Designing a nanobody against the RimP C-terminal domain-containing protein

The target was a bacterial ribosome maturation factor RimP C-terminal domain-containing protein, possibly just one domain of it. All structures and effects on binding described here came from computer prediction, and none was measured.

Target sequence: MAAIGTGRGPAPQEIKSFVGRKVRLELSPGSPLGDSLVGTLVGTIDAADGLVAVLEPEGRPGARVSCHYHYIRAIRPL

Starting nanobody: QVQLVESGGGSVQAGGSLRLSCAASGKITSVWTVGWFRQAPGKEREGVAALRLGDGSTYYADSVKGRFTVSLDNAKNTVYLQMNSLKPEDTALYYCAANQFVGPLILNEEIFFYWGQGTQVTVSA

Co-folded model of the target and the binder:
Amino acid sequence: MAAIGTGRGPAPQEIKSFVGRKVRLELSPGSPLGDSLVGTLVGTIDAADGLVAVLEPEGRPGARVSCHYHYIRAIRPL
Amino acid sequence: QVQLVESGGGSVQAGGSLRLSCAASGKITSVWTVGWFRQAPGKEREGVAALRLGDGSTYYADSVKGRFTVSLDNAKNTVYLQMNSLKPEDTALYYCAANQFVGPLILNEEIFFYWGQGTQVTVSA
Repeated sequence: MAAIGTGRGPAPQEIKSFVGRKVRLELSPGSPLGDSLVGTLVGTIDAADGLVAVLEPEGRPGARVSCHYHYIRAIRPL
Repeated sequence: QVQLVESGGGSVQAGGSLRLSCAASGKITSVWTVGWFRQAPGKEREGVAALRLGDGSTYYADSVKGRFTVSLDNAKNTVYLQMNSLKPEDTALYYCAANQFVGPLILNEEIFFYWGQGTQVTVSA
């Protein structure tokens, strides 16, 4: 079953405040990326249906993963 | 890193069928989403179809629903776009695109970071 976004995580403004920083994201249950993701928040996209966070995963230089903010339960700096 | 190569384009008369292929040269796993986009002369590029590899979910633009089908051949690491009942309005350069995306399955090209070079589809009246 795919992850289900609930929209109960951090607000878009809070997520944007972490751009440029290494973070730990806690993800919605059932996420294909697992329960959490560590990486650098390299940017955000203001999509029509809400904010999309763009990350470079730890240990994978040049790789990109994106996550709609409704699928992010929590964000913490590392 | 993922590289994508489209093939299968060509010319066909209205009402005909074509199958496009998007072969990936890197690892594409259950976390990937593959989308098909098209650009007709003088128009903006638009989303056509998407497939989420992990659960097989699909999304189609209203203009192609019922006529186009996206599918995966996991053994060949290839995503297909079967295009049936083709119309002259389907004439375009078709691109496949991919990304690791967690979110609603939608045709937003901004979330796709890996793109093929395109394959031309021409539908004659």

Residues are numbered sequentially along each chain, not by an antibody scheme.

The starting design, which served as the first lead, bound in the model mainly through CDR3. Its Q100 and V102 made backbone hydrogen bonds to the target strand carrying S66 and H68, much as neighbouring strands pair in a sheet. Binder F101, I111 and F113 lay against a surface that included target V52 and V54, while E110 touched target I45. Binder P104 rested on target H68 and Y71, and V31 of CDR1 met the target loop at P32 and L33.

1. The first candidate combined I106->V and E110->G in CDR3 and was predicted to be neutral. Binder I106 had only grazed target D49, and glycine removed the side chain that had lain on target I45. The candidate could not be placed reliably, so its new contacts were unknown, and the starting design stayed the lead.

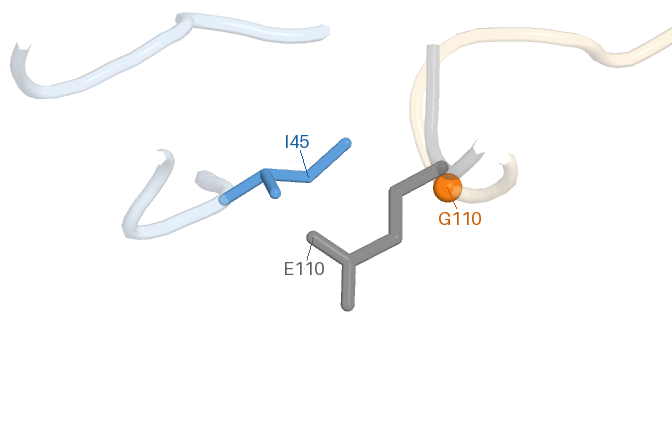
E110->G near target I45, with the old side chain in gray, the new one in orange and target residues in blue. In every panel, a dashed line is a polar contact in that particular model; the discussion ignores those that don't recur across predictions.

2. V102->I left the modelled interaction about as strong as before. The slightly larger CDR3 side chain still touched target L33, C67 and Y71, though no longer P32, and the backbone bonds to S66 and H68 held. This largely hydrophobic site seemed to accept either residue. The mutation was not kept.

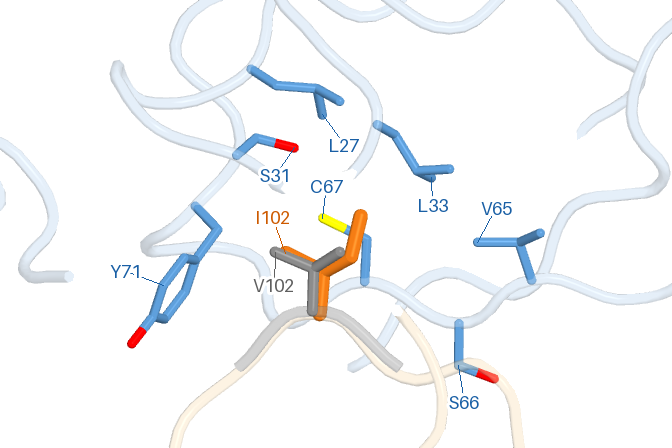
V102->I among target L27, L33, C67 and Y71.

3. With E110->F, the ranking hardly moved. Phenylalanine leaned on target I45 as glutamate had, and binder Y114 gained a hydrogen bond to the backbone of target R64. A more hydrophobic partner for I45 was apparently not enough to help, and the lead was unchanged.

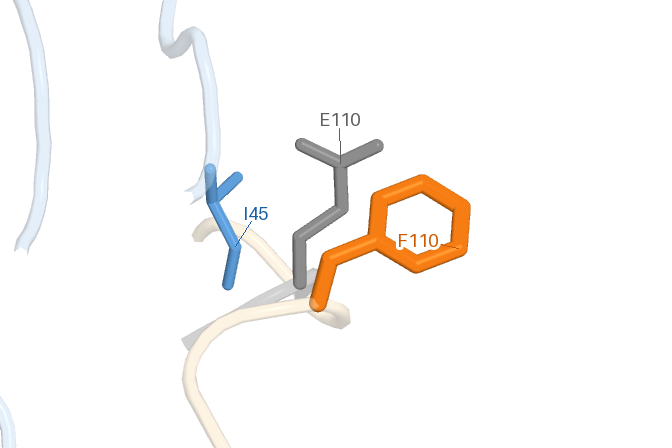
E110->F beside target I45.

4. A candidate carrying D55->W in CDR2 and G103->K, F113->L and Y114->H in CDR3 ranked lower and was dropped. In the lead, binder F113 covered target V54, R64 and S66, whereas G103 and Y114 skimmed the target and D55 made no lasting contact. Losing the F113 ring may have mattered, but with four mutations and no dependable pose, the cause stayed open.

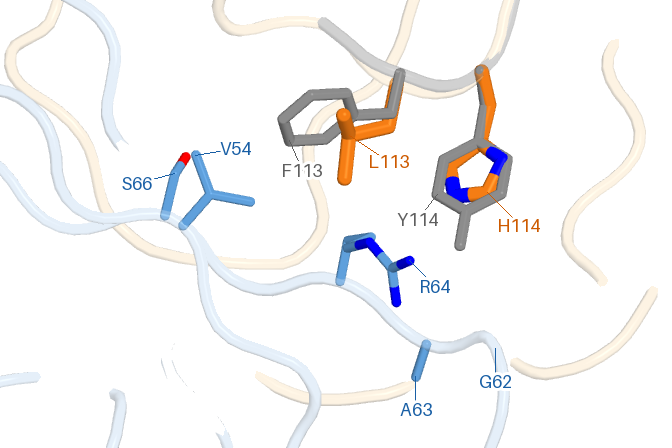
F113->L and Y114->H near target V54, A63, R64 and S66, with the candidate overlaid on the earlier design's pose.

5. Pairing V102->I with I111->L was predicted to boost binding. Binder I102 now reached target L27 as well as L33, C67 and Y71. L111 kept its predecessor's contact with target V52 and added I45, suggesting that leucine's branching better spanned these two hydrophobic strand residues. Since V102->I alone had been neutral, the gain probably came from L111 or from the combination. This candidate became the current lead.

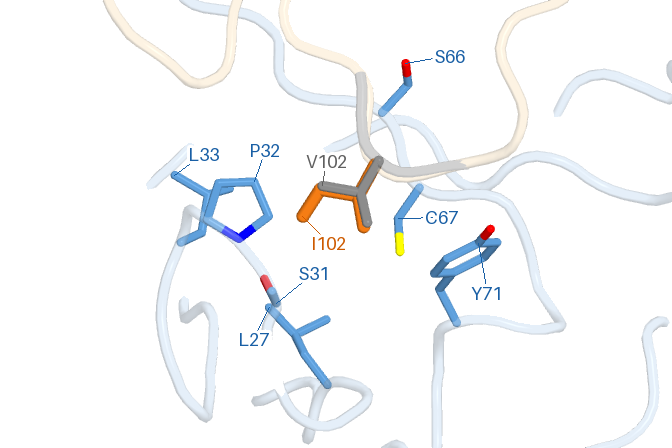
V102->I with target L27, L33, C67 and Y71 around it.

6. Q100->E was predicted to be beneficial. This CDR3 glutamine had hydrogen-bonded to the backbone of target R64, whereas glutamate formed a salt bridge with target R60 in the same loop. The contact with V65 and the backbone bond to S66 remained. Adding a negative charge within reach of an arginine, with little change in shape, likely explained the gain, and E100 was carried forward.

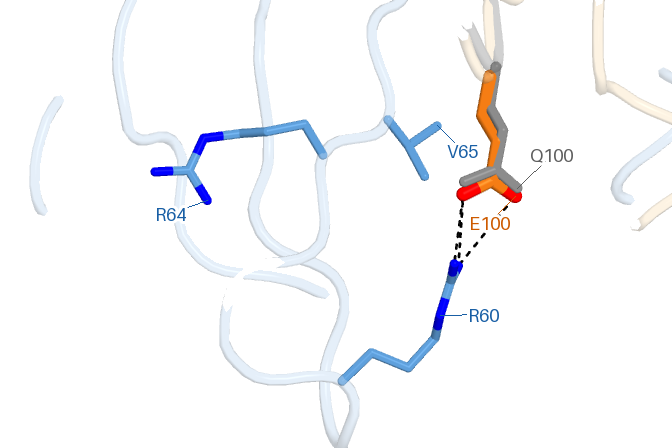
Q100->E near target R60, R64 and V65.

7. The modelled interaction got weaker with E100->D. Aspartate retained the salt bridge to target R60 and the contacts with V65 and S66, and binder S30 even gained a hydrogen bond to the backbone of target P32. The contacts therefore did not explain the loss, although a chain one carbon shorter might reach R60 less comfortably. The current lead kept E100.

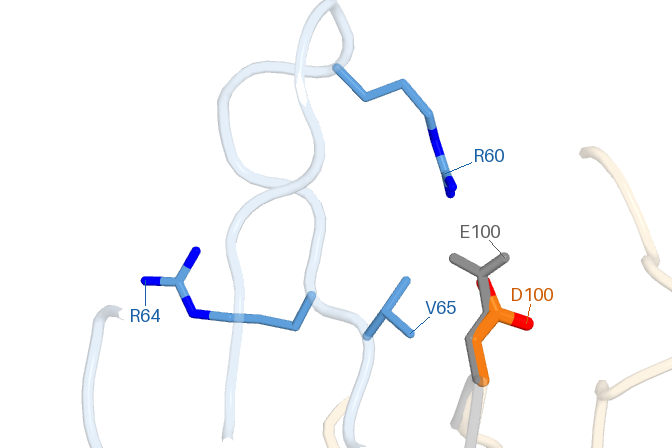
E100->D near target R60, R64 and V65.

8. Together, E100->T and G103->L were predicted to be strongly deleterious and were discarded. No reliable pose emerged. Threonine could not form the salt bridge to target R60, and leucine added bulk where binder G103 had just brushed target H68 and Y71. Either could have been responsible.

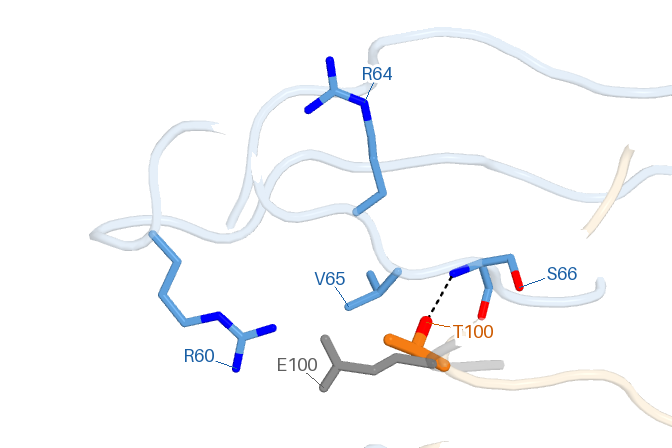
E100->T with target R60, R64, V65 and S66.

9. P104->V ranked far lower than the current lead. The proline had sat against target H68 and Y71, and the valine candidate had no trustworthy placement. Proline both stacks well on aromatic rings and restricts the backbone, so valine, despite its similar size, may have lost the fit or the shape of CDR3. P104 stayed.

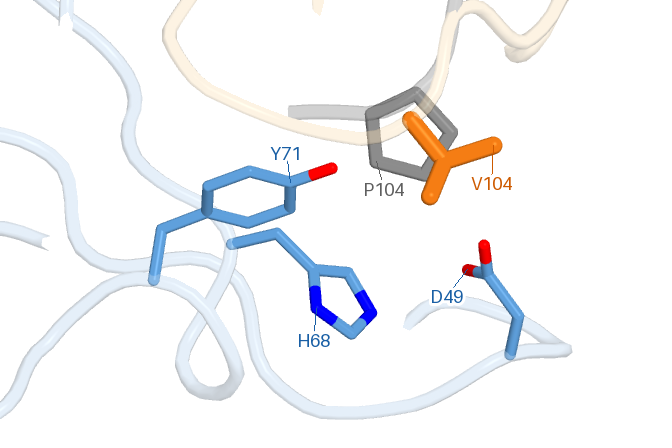
P104->V near target D49, H68 and Y71.

10. For S30->E in CDR1, the prediction was essentially no change. Glutamate made fuller contact with target P32, which serine had scarcely reached, but proline offered no partner for its charge. The extra contact seemed to be worth little, and S30 was retained.

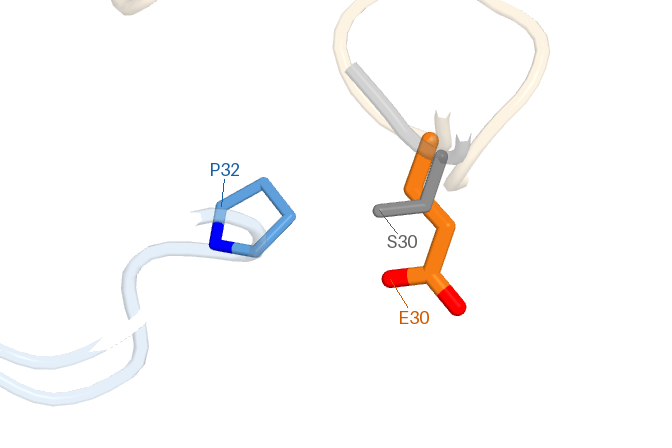
S30->E beside target P32.

11. Combining I102->T and P104->L was predicted to diminish binding sharply. Threonine put a polar group at the position that had nestled among target L27, L33, C67 and Y71, while leucine replaced the proline on H68 and Y71. The candidate's pose was uncertain, and it was set aside. Given the result with P104->V, losing proline might have been enough, so the cost of threonine could not be judged.

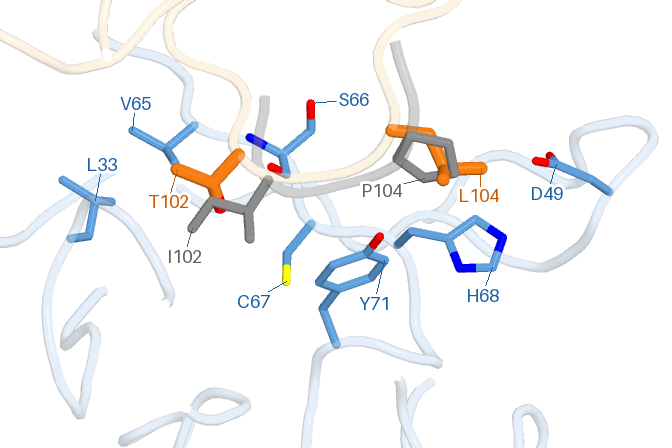
I102->T and P104->L near target L33, C67, H68 and Y71, with the candidate overlaid on the earlier design's pose.

12. With G103->I and F113->S, the modelled interaction became much weaker, and the current lead stood. Serine was too small to replace the ring that had covered target V54 and R64, and isoleucine may have crowded the turn beside target H68 and Y71. No convincing pose was available, and the two effects could not be separated.

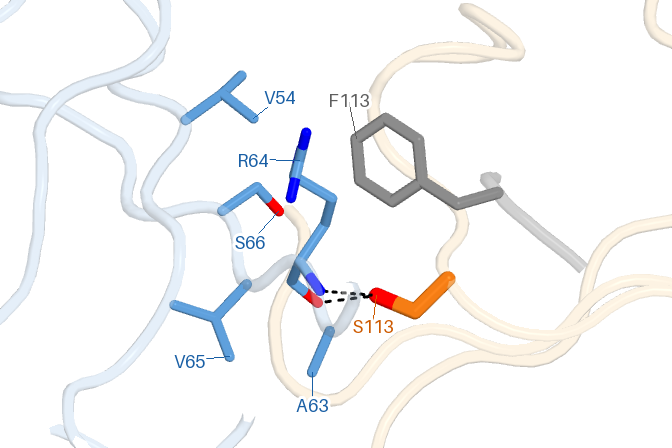
F113->S near target V54, R64 and S66.

13. The triple mutation F101->R, P104->L and F113->I ranked far lower and was not adopted. It replaced the binder rings lying on target V52, S66 and H68 (F101), H68 and Y71 (P104), and V54 and R64 (F113). Again the complex could not be modelled with confidence. Losing proline was a plausible cause, but the other two mutations could also have contributed.

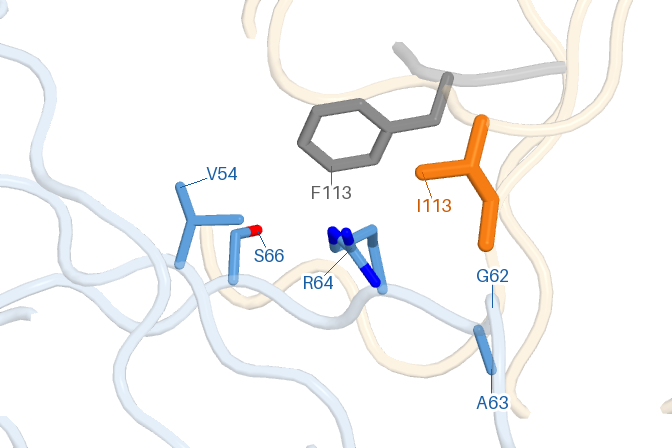
F113->I near target V54, R64 and S66.

14. V31->A in CDR1 was predicted to strengthen binding and gave a new current lead. Alanine touched target P32 and L33 just as valine had, and elsewhere binder F113 picked up a contact with target I45. The smaller side chain may have let the nanobody settle more favorably, although the local contacts did not show why.

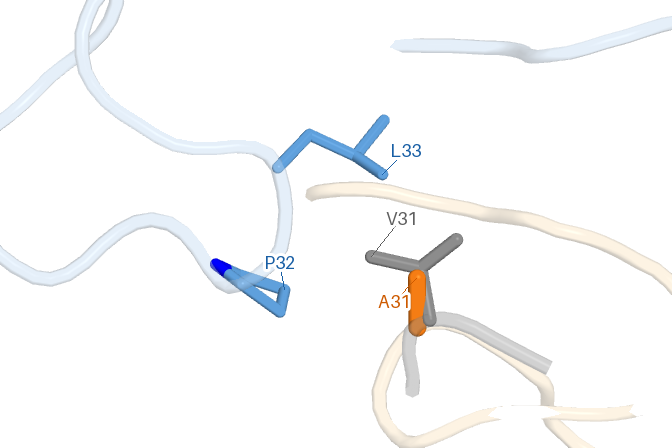
V31->A against target P32 and L33.

15. The candidate with F101->M, N108->D and E110->R ranked higher, and all three CDR3 mutations were carried forward. Binder M101 stayed on target V52 and S66 but gave up C67 and H68, and F113 lost its contact with I45. D108, like the asparagine before it, only brushed target A47. R110 lay on target I45 and added a hydrogen bond to the backbone of D46. Arginine's long chain and positive tip could suit this hydrophobic spot beside an acidic residue, but no mutation here was tested alone.

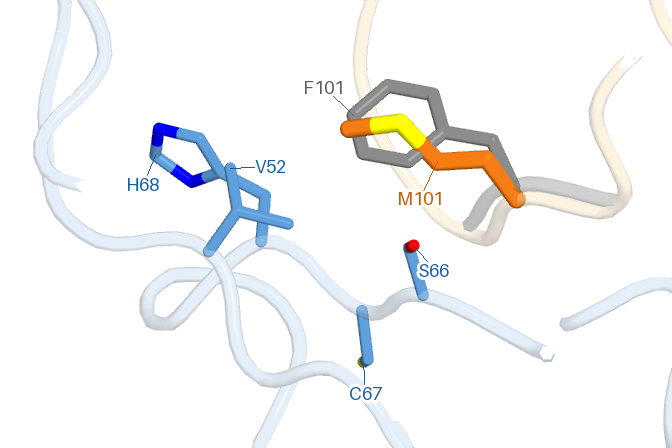
F101->M with target V52, S66, C67 and H68.

16. I28->L in CDR1, together with N99->L, I106->T and F112->Y in CDR3, was predicted to be beneficial, and this candidate became the current lead. None of the new residues touched the target consistently, and threonine gave up the contact binder I106 had made with target A47. The contacts did not account for the gain, which may have come indirectly through loop shape.

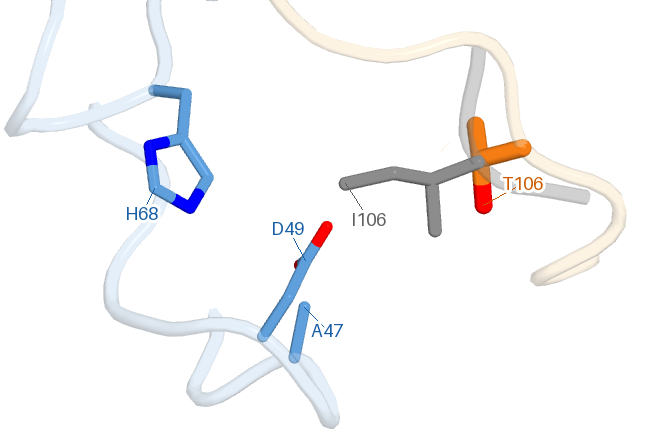
I106->T near target A47, D49 and H68.

This last lead was the best design overall. It ranked far higher than the starting nanobody, and its interface was predicted with confidence. It carried I28->L, V31->A, N99->L, Q100->E, F101->M, V102->I, I106->T, N108->D, E110->R, I111->L and F112->Y.

Final nanobody: QVQLVESGGGSVQAGGSLRLSCAASGKLTSAWTVGWFRQAPGKEREGVAALRLGDGSTYYADSVKGRFTVSLDNAKNTVYLQMNSLKPEDTALYYCAALEMIGPLTLDERLYFYWGQGTQVTVSA

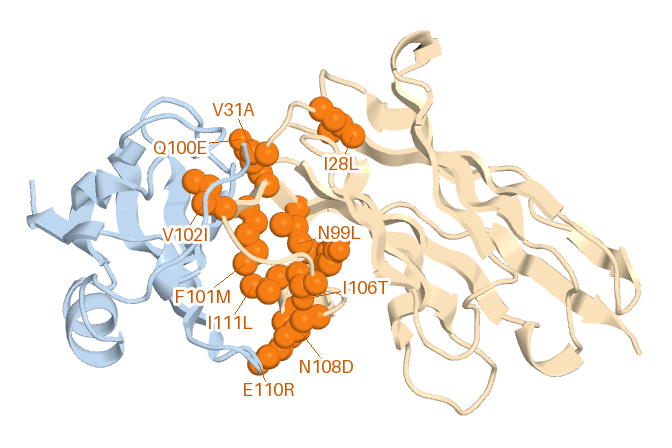
The whole final complex, with the target in pale blue, the binder in pale orange and side chains that differ from the start as orange spheres.

For this target, the predictions favored a CDR3 whose backbone at positions 100 and 102 paired with target S66 and H68. The best-supported side chains, from single mutations, were glutamate at binder 100 facing target R60, proline at 104 on target H68 and Y71, and a small alanine at 31 against target P32 and L33. Hydrophobic residues carried much of the rest: isoleucine or valine at 102 near target L33, C67 and Y71, methionine or phenylalanine at 101 on V52, leucine at 111 across I45 and V52, and phenylalanine at 113 on V54 and R64. Binder R110 and Y114 added hydrogen bonds to the target backbone at D46 and R64, though their separate value was not established.

The predictions argued against shortening binder E100 to aspartate or replacing P104. Every candidate that enlarged G103 or replaced F113 also ranked lower, but always alongside other mutations, so those two warnings were less certain.